# Minibinder design against an XRE family transcriptional regulator

The target is an XRE family transcriptional regulator from Eubacteriales, possibly a single domain of the full protein. The binding site is a mostly helical surface with both polar and nonpolar side chains.

Target sequence: MIVYDKLWATLRNRGISQYKLIKEYQISTGQLDRLRKNGNVSTYTLNQLCEILECDLSDIAEYHRTPPPSSNAAGRRSPVKSLKKNTP

Starting binder, 89 residues: SDSEYKKILKILLEAVKRIKRFFDKKGASKKLKDAVNEAIRLIERYINDSKDYAKAAKKGEEVFDEFMDFVLDHFSKDLTDELLKVLEQ

Backbone model:
Amino acid sequence: MIVYDKLWATLRNRGISQYKLIKEYQISTGQLDRLRKNGNVSTYTLNQLCEILECDLSDIAEYHRTPPPSSNAAGRRSPVKSLKKNTP
Amino acid sequence: SDSEYKKILKILLEAVKRIKRFFDKKGASKKLKDAVNEAIRLIERYINDSKDYAKAAKKGEEVFDEFMDFVLDHFSKDLTDELLKVLEQ
């Protein structure tokens, strides 16, 4: 499973917020949501992030042979559970 | 100059206040309402009480960025897109 946990630390280290990614660098809000959820993101977006952060792919993404158990749990560790309730 | 940095802080404050009005119209959670009010309080303090406005403006940008990350973590894509349109006006 590919995870993007390193991305958030790299952004903090560079002083770049998610809002700046959207407004200054025009990163898609949909792709950013997928990054937070370790979902299916485009390689185009990964290329943009490496250019913005002046880093290699290994600084933003990582392969885990065994998925983290909490990433799929229904409990507290699944922040998208509000989406399952679908309260618009 | 101090006036330019103070202007940055006032722009940030206005943006956060627009988000508060958006929350009031849409019915935001208590957590989101508390976060927006705290961001307003901090930025107002930086405007009113700072002796180094360059440092204050940097802190205000950090508060705004942290607040926006919190909001984006709690918003759906559709609500995020709607909020961003409000901030563009």
């Amino acid at each position: 499973m590919i995870v993007y946990d390193k991305l958030w630390a790299t952004l903090r280290n560079r002083g770049i917020s998610q809002y700046k990614l959207i407004k200054e660098y025009q990163i898609s809000t949909g792709q950013l949501d997928r990054l937070r959820k370790n979902g299916n993101v485009s390689t185009y977006t990964l290329n943009q992030l490496c250019e913005i952060l002046e880093c290699d792919l290994s600084d933003i993404a990582e392969y885990h042979r065994t998925p983290p158990p909490s990433s799929n749990a229904a409990g507290r560790r699944s922040p998208v559970k509000s989406l399952k309730k679908n309260t618009p | 100059s101090d006036s330019e940095y103070k202007k940055i802080l006032k722009i940030l404050l206005e943006a956060v206040k627009r988000i508060k009005r958006f929350f009031d119209k849409k019915g935001a959670s208590k957590k989101l309402k508390d976060a927006v009010n705290e961001a307003i309080r901090l930025i107002e303090r930086y405007i009113n009480d700072s002796k180094d406005y360059a440092k204050a403006a940097k802190k205000g940008e950090e508060v705004f960025d942290e607040f926006m990350d919190f909001v984006l973590d709690h918003f759906s894509k559709d609500l995020t897109d709607e909020l961003l349109k409000v901030l563009e006006q």

Nothing here is measured in a lab: every structure and every mutation's effect is computed.

At the start, binder helix 3 lies against target S17, Q18, Y19, K20 and R36, while helix 4 meets target Y19, I22, K23, T29 and G30. Each design mutates the incumbent, meaning the best binder so far, and is compared with it. All mutations are in the binder.

## 1. M68F, D69Q, D73L

This design is strongly disfavored by the calculation. In the incumbent's helix 3, M68 rests on target Y19, D69 touches target S17 and hydrogen-bonds to the Q18 backbone, and D73 only grazes target Q18 and R36. The variant has no reliable docked structure. A stiffer side chain at 68 or the loss of two carboxylates could be responsible.

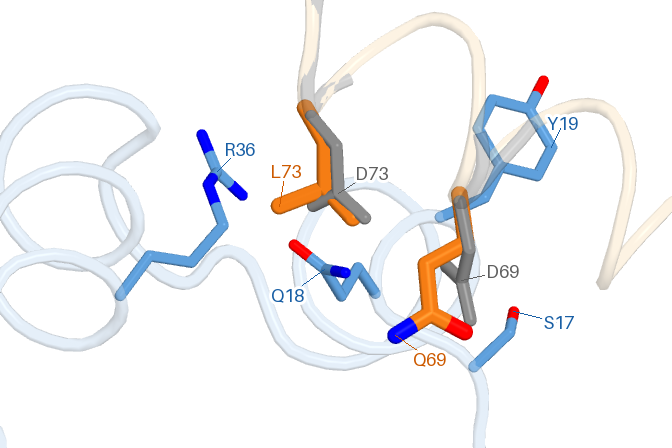
D69Q and D73L overlaid on the earlier pose near target S17, Q18, Y19 and R36, with old side chains gray, new ones orange and target residues blue. Dashes in these pictures mark polar contacts in a single prediction; a bond that most other predictions lack is treated as absent in the text.

## 2. D65E, D69W, E88A

Predicted affinity is much lower, and the model cannot place the binder with confidence. Originally, binder D65 forms a salt bridge with target K20, as E88 in helix 4 does with target K23. Alanine cannot maintain a salt bridge, and tryptophan is a bulky substitute for the backbone-binding D69, so either may contribute.

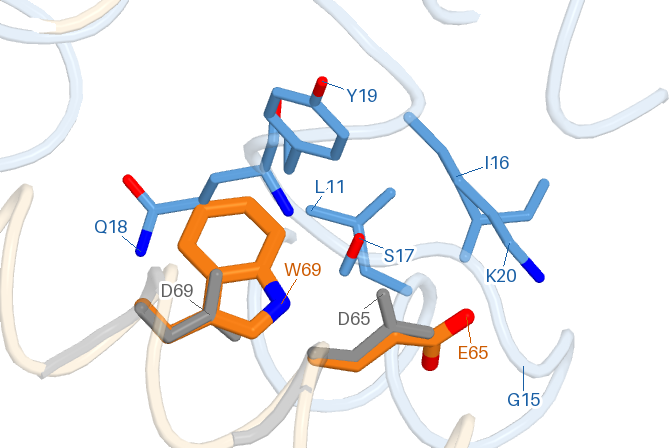
D69W and D65E overlaid on the earlier pose, with target S17, Q18, Y19 and K20.

## 3. M68Q, K77R, E88V

These mutations are predicted to weaken binding sharply. No dependable pose remains to inspect. Glutamine puts a polar group where methionine meets target Y19, valine removes the charge facing target K23, and arginine enlarges the helix 4 residue lying against target G30. Their effects cannot be separated.

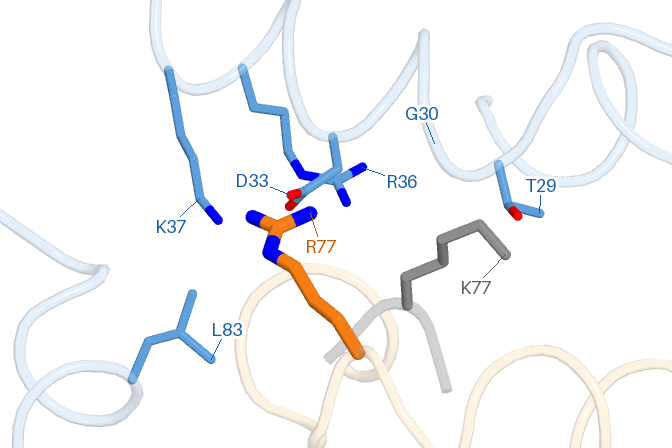
K77R overlaid on the earlier pose, with target T29, G30, D33 and R36.

## 4. D69Q, L84M, E88Q

The combination is computed to be highly unfavorable. Binder L84 normally fits against target Y19 and I22, and methionine offers similar hydrophobicity in a more flexible shape. The two glutamines neutralize the acids that bind the target's Q18 backbone and K23. Docking becomes uncertain, plausibly because amides are poorer partners at those sites.

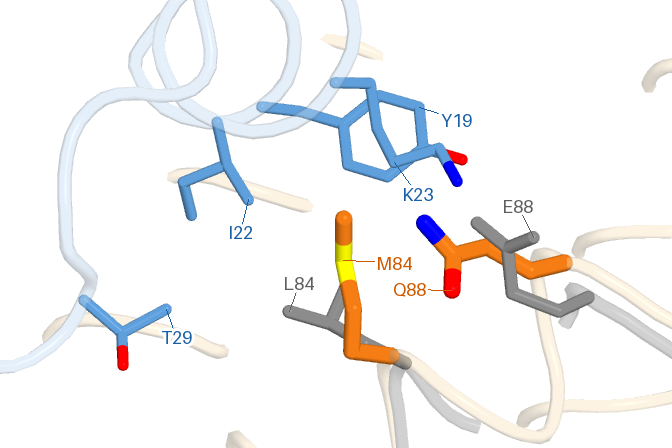
L84M and E88Q overlaid on the earlier pose, with target Y19, I22, K23 and T29.

## 5. L72A, D73N, K77A

The calculation disfavors this design, and the starting binder remains the incumbent. Its L72 lies against target Q18 and makes a backbone hydrogen bond with R36, while its K77 covers target G30. The variant's position on the target is unresolved. The two alanines may leave too little contact surface, obscuring whatever N73 does.

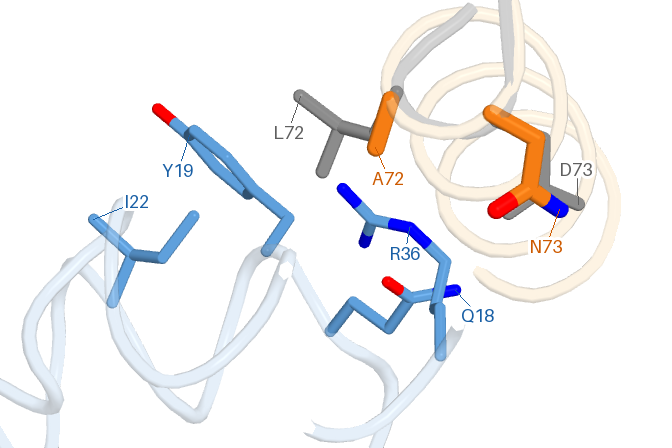
L72A and D73N overlaid on the earlier pose, with target Q18, Y19, I22 and R36.

## 6. D73N, L87I, E88D

Predicted affinity is higher, and this design becomes the incumbent. Where D73 makes only glancing contact, N73 hydrogen-bonds to target Q18 and touches target R77 and P79. An amide can donate as well as accept hydrogen bonds, which may suit a glutamine partner.

In helix 4, D88 retains the salt bridge to target K23, I87 skims target Y19 much as leucine does, and K77 gains contact with target T29. Position 73 changes most visibly, but the gain belongs to the three mutations together.

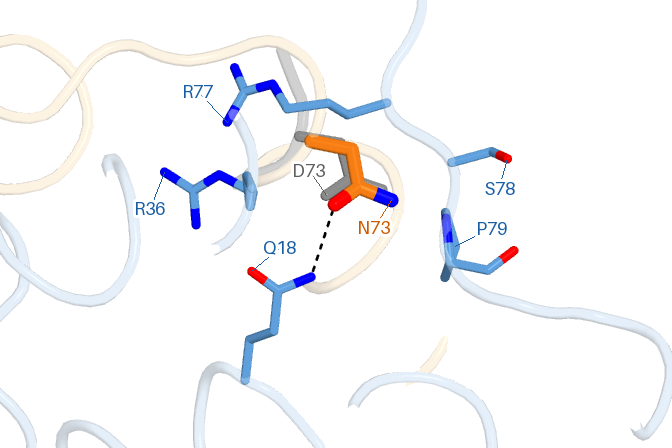
D73N with target Q18, R36, R77 and P79.

## 7. L32F, D65E, H74N

This set is strongly favored by the calculation and is carried forward. The longer E65 gives up the salt bridge to target K20 and hydrogen-bonds to target S17. Neither position 32 in helix 2 nor 74 in helix 3 holds a steady target contact, before or after.

The binder shifts: D69 adds a hydrogen bond to the target's Y19 backbone, L72 reaches target I22 and K77 reaches target D33, while T80 leaves target T29. This new seating may explain the gain. D65E also appears in design 2, which suggests that the trouble there comes from its companions.

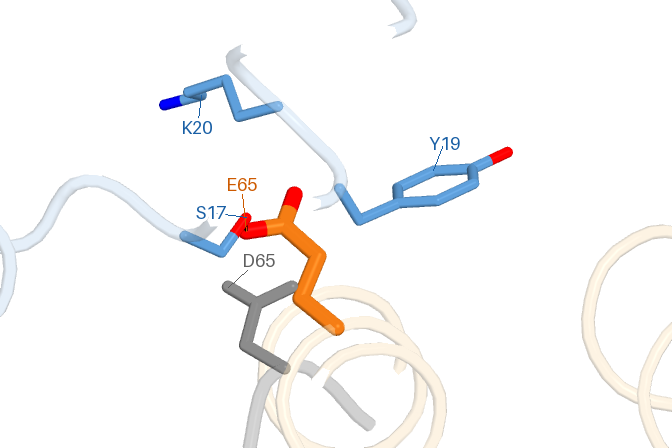
D65E with target S17, Y19 and K20.

## 8. E65H, D69F, N73Y

Binding is predicted to weaken greatly, with no trustworthy pose. Rings replace three polar helix 3 residues that hydrogen-bond to the target: E65 to S17, D69 to the Q18 and Y19 backbone, and N73 to Q18. Phenylalanine has no side-chain acceptor, and the other rings probably cannot reproduce the old geometry.

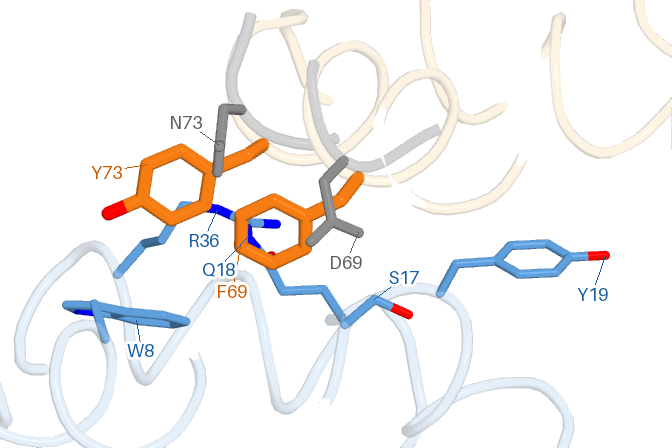
N73Y and D69F overlaid on the earlier pose, with target S17, Q18, Y19 and R36.

## 9. M68W, D81N

The pair is computed to be very unfavorable. Tryptophan may be too bulky for the place M68 occupies against target Y19. In helix 4, asparagine removes the charge from D81, the hydrogen-bond partner of target T29. With no well-defined complex, neither explanation can be checked.

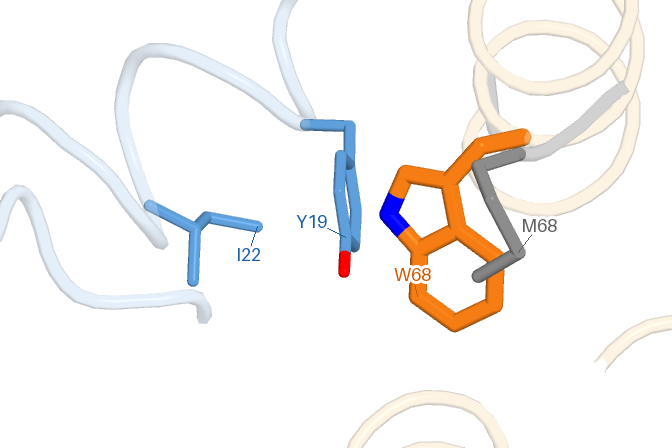
M68W overlaid on the earlier pose, with target Y19 and I22.

## 10. M68A, D69E

Predicted affinity falls far below the incumbent's, and the binder again lacks a settled placement. Alanine removes most of the side chain that meets target Y19. Glutamate keeps the charge at 69 but adds a carbon, possibly misaligning it with the target's Q18 and Y19 backbone. Methionine's flexible fit and aspartate's short reach may both matter.

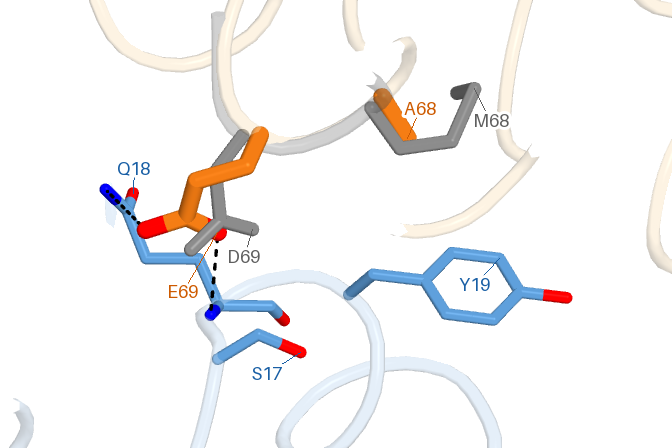
D69E and M68A with target S17, Q18 and Y19.

## 11. E65Y, N73E

The calculation heavily disfavors these mutations. The binder still docks, in a shifted pose. Y65 lies against target S17 and Y19 but loses the hydrogen bond to S17. E73 keeps a hydrogen bond to target Q18, touches target R36 and R76, and adds a backbone hydrogen bond with R76. Meanwhile, binder K77 loses target D33. The added contacts apparently do not make up for the altered seating.

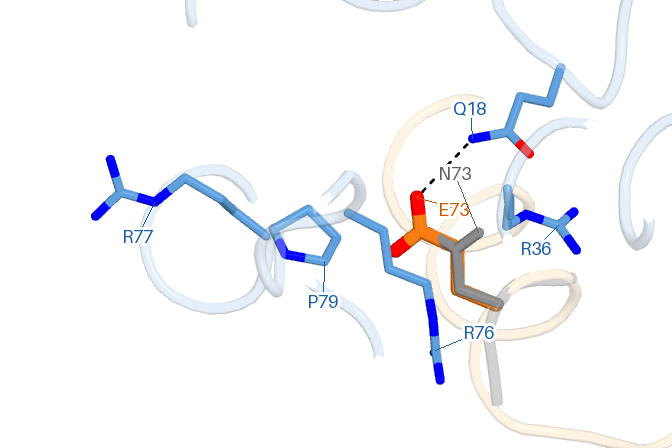
N73E, with the old binder overlaid on the new pose, near target Q18, R36 and R76.

## 12. F64L, I87A

A large loss of binding is predicted. In the incumbent, both F64 in helix 3 and I87 in helix 4 lean on target Y19. L64 still reaches the ring, but A87 loses steady contact and the pose moves. Shrinking both residues probably leaves this tyrosine with too little hydrophobic cover.

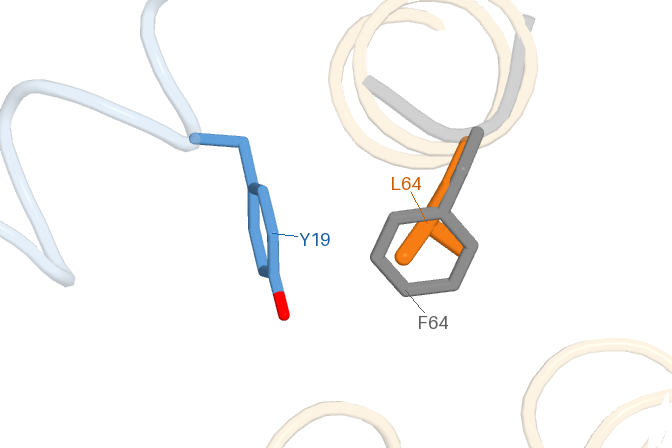
F64L, with the old binder overlaid on the new pose, near target Y19.

## 13. K31F, L72I

This design is computed to be unfavorable. From helix 2, F31 reaches target P79, where lysine has no lasting contact, and binder F70 also meets P79 as the pose shifts. I72 keeps leucine's contacts with target Q18 and I22 and adds Y19. These gains do not explain the result, although isoleucine's lower helix propensity could play a part.

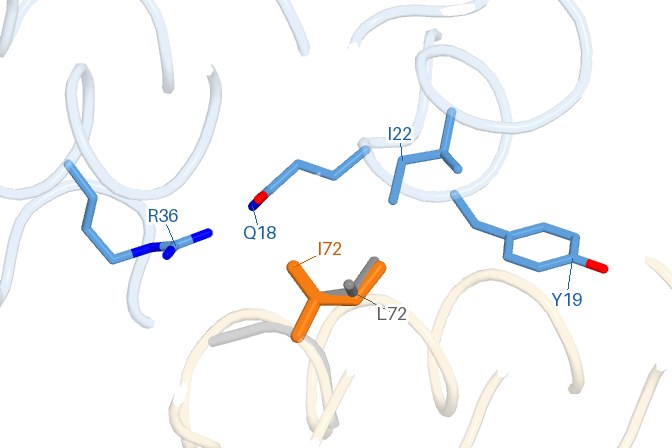
L72I, with the old binder overlaid on the new pose, near target Q18, Y19 and I22.

## 14. I8R, K77V

Together these are predicted to strengthen binding, and both enter the incumbent. Position 8 in helix 1 has no steady target contact as either residue. V77 touches the same target residues as lysine, T29, G30 and D33, and binder D81 now nestles against T29 as well as hydrogen-bonding to it.

A compact, branched side chain may suit the shallow surface at glycine better than the long lysine or arginine, while filling more space than alanine. An indirect contribution from R8 remains possible.

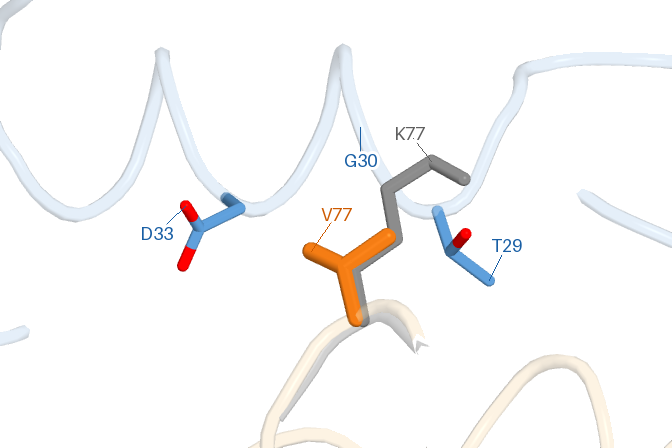
K77V, with the old binder overlaid on the new pose, near target T29, G30 and D33.

## 15. K6R, K31F, R45S

Predicted affinity is lower than the incumbent's. Positions 6 in helix 1 and 45 in helix 2 make no regular target contact in either form. F31 exchanges lysine's faint contact with target N86 for one with target P79, while binder D81 loses its close fit against target T29. The peripheral gain may not offset that loss.

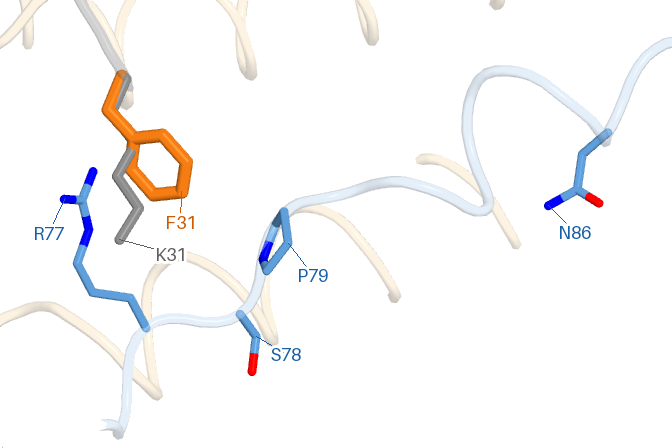
K31F with target R77, S78, P79 and N86.

## 16. A15D, K31F, V86I

The calculation disfavors this combination. None of the new residues, in helices 1, 2 and 4 respectively, holds a steady target contact. The pose nevertheless shifts, and binder D81 no longer sits snugly on target T29. The effect is probably indirect, perhaps because aspartate supports a helix less well than alanine.

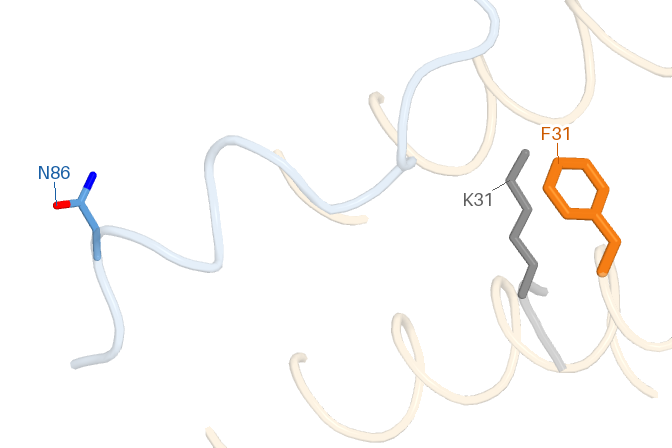
K31F with target N86.

## 17. G27K, E66D

These mutations are predicted to weaken binding. Position 27, in a binder loop, has no stable target contact as glycine or lysine. In helix 3, E66 touches target V80, a contact the shorter aspartate loses. The binder moves and its D81 loses packing against target T29. Either the reduced reach or the loss of a flexible loop glycine could account for this.

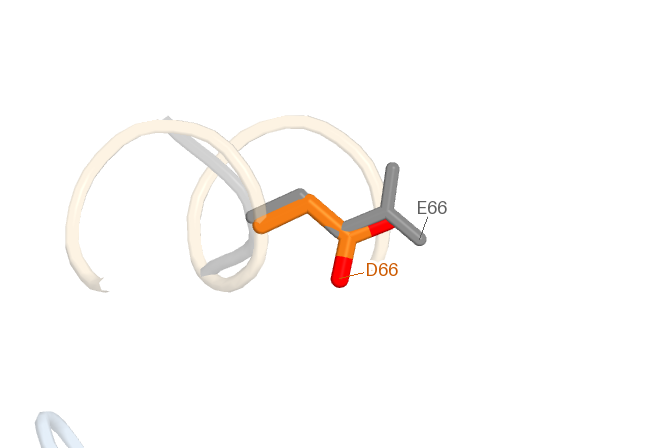
E66D, with the old binder overlaid on the new pose and no target residue near enough to draw.

## 18. E14R, K31F, V86I

The set is computed to be unfavorable, so the incumbent stays. Neither the charge reversal in helix 1 nor F31 or I86 creates a persistent target contact. Again the pose shifts and binder D81 loses packing against target T29. The contacts do not reveal which mutation causes the movement.

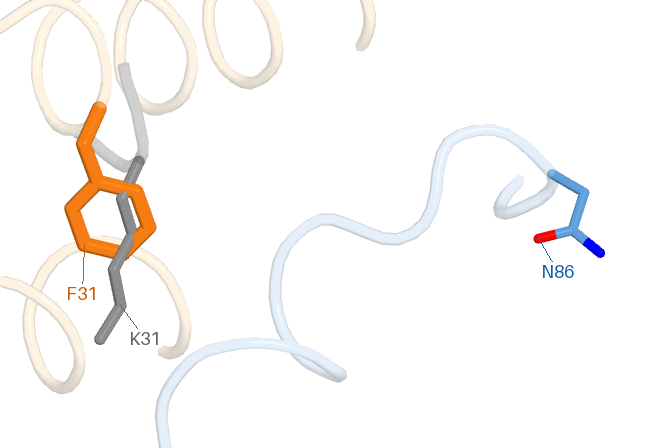
K31F with target N86.

## The best design and what the target wants

Design 14 is the best overall, with a confidently modelled interface and much higher predicted affinity than the start. It carries I8R, L32F, D65E, D73N, H74N, K77V, L87I and E88D.

Final binder: SDSEYKKRLKILLEAVKRIKRFFDKKGASKKFKDAVNEAIRLIERYINDSKDYAKAAKKGEEVFEEFMDFVLNNFSVDLTDELLKVIDQ

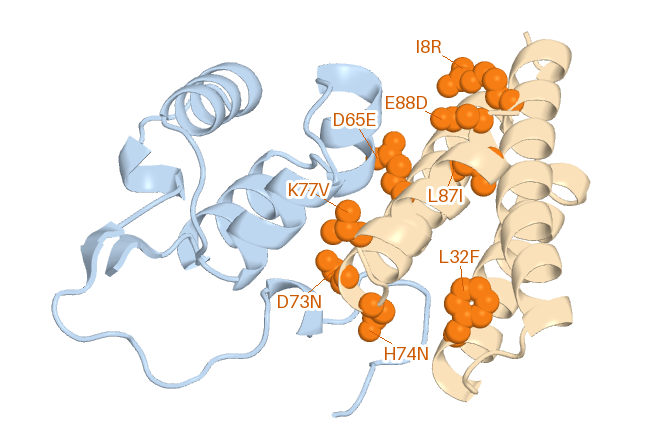
The whole final complex, with the target pale blue, the binder pale orange and side chains that differ from the start as orange spheres.

Because mutations always come in groups, the preferences at individual positions are inferences. The predictions favor a hydrophobic cluster around target Y19, built from binder F64, M68, L72, L84 and I87, with L72 and L84 also covering target I22. Beside it, they favor precisely sized polar groups: E65 for target S17, D69 for the target's Q18 and Y19 backbone, and N73 for target Q18 and R36.

Along helix 4, the predictions favor a compact V77 over target T29, G30 and D33, D81 against target T29, and an acid at 88 facing target K23. At the edge, binder E66 and F70 touch target V80 and P79.

They disfavor every design that replaces M68 or D69, removes the charge at 88, or includes K31F. They also weigh against trimming the cover on target Y19 and placing rings at binder 65 or 73, even where contacts are added.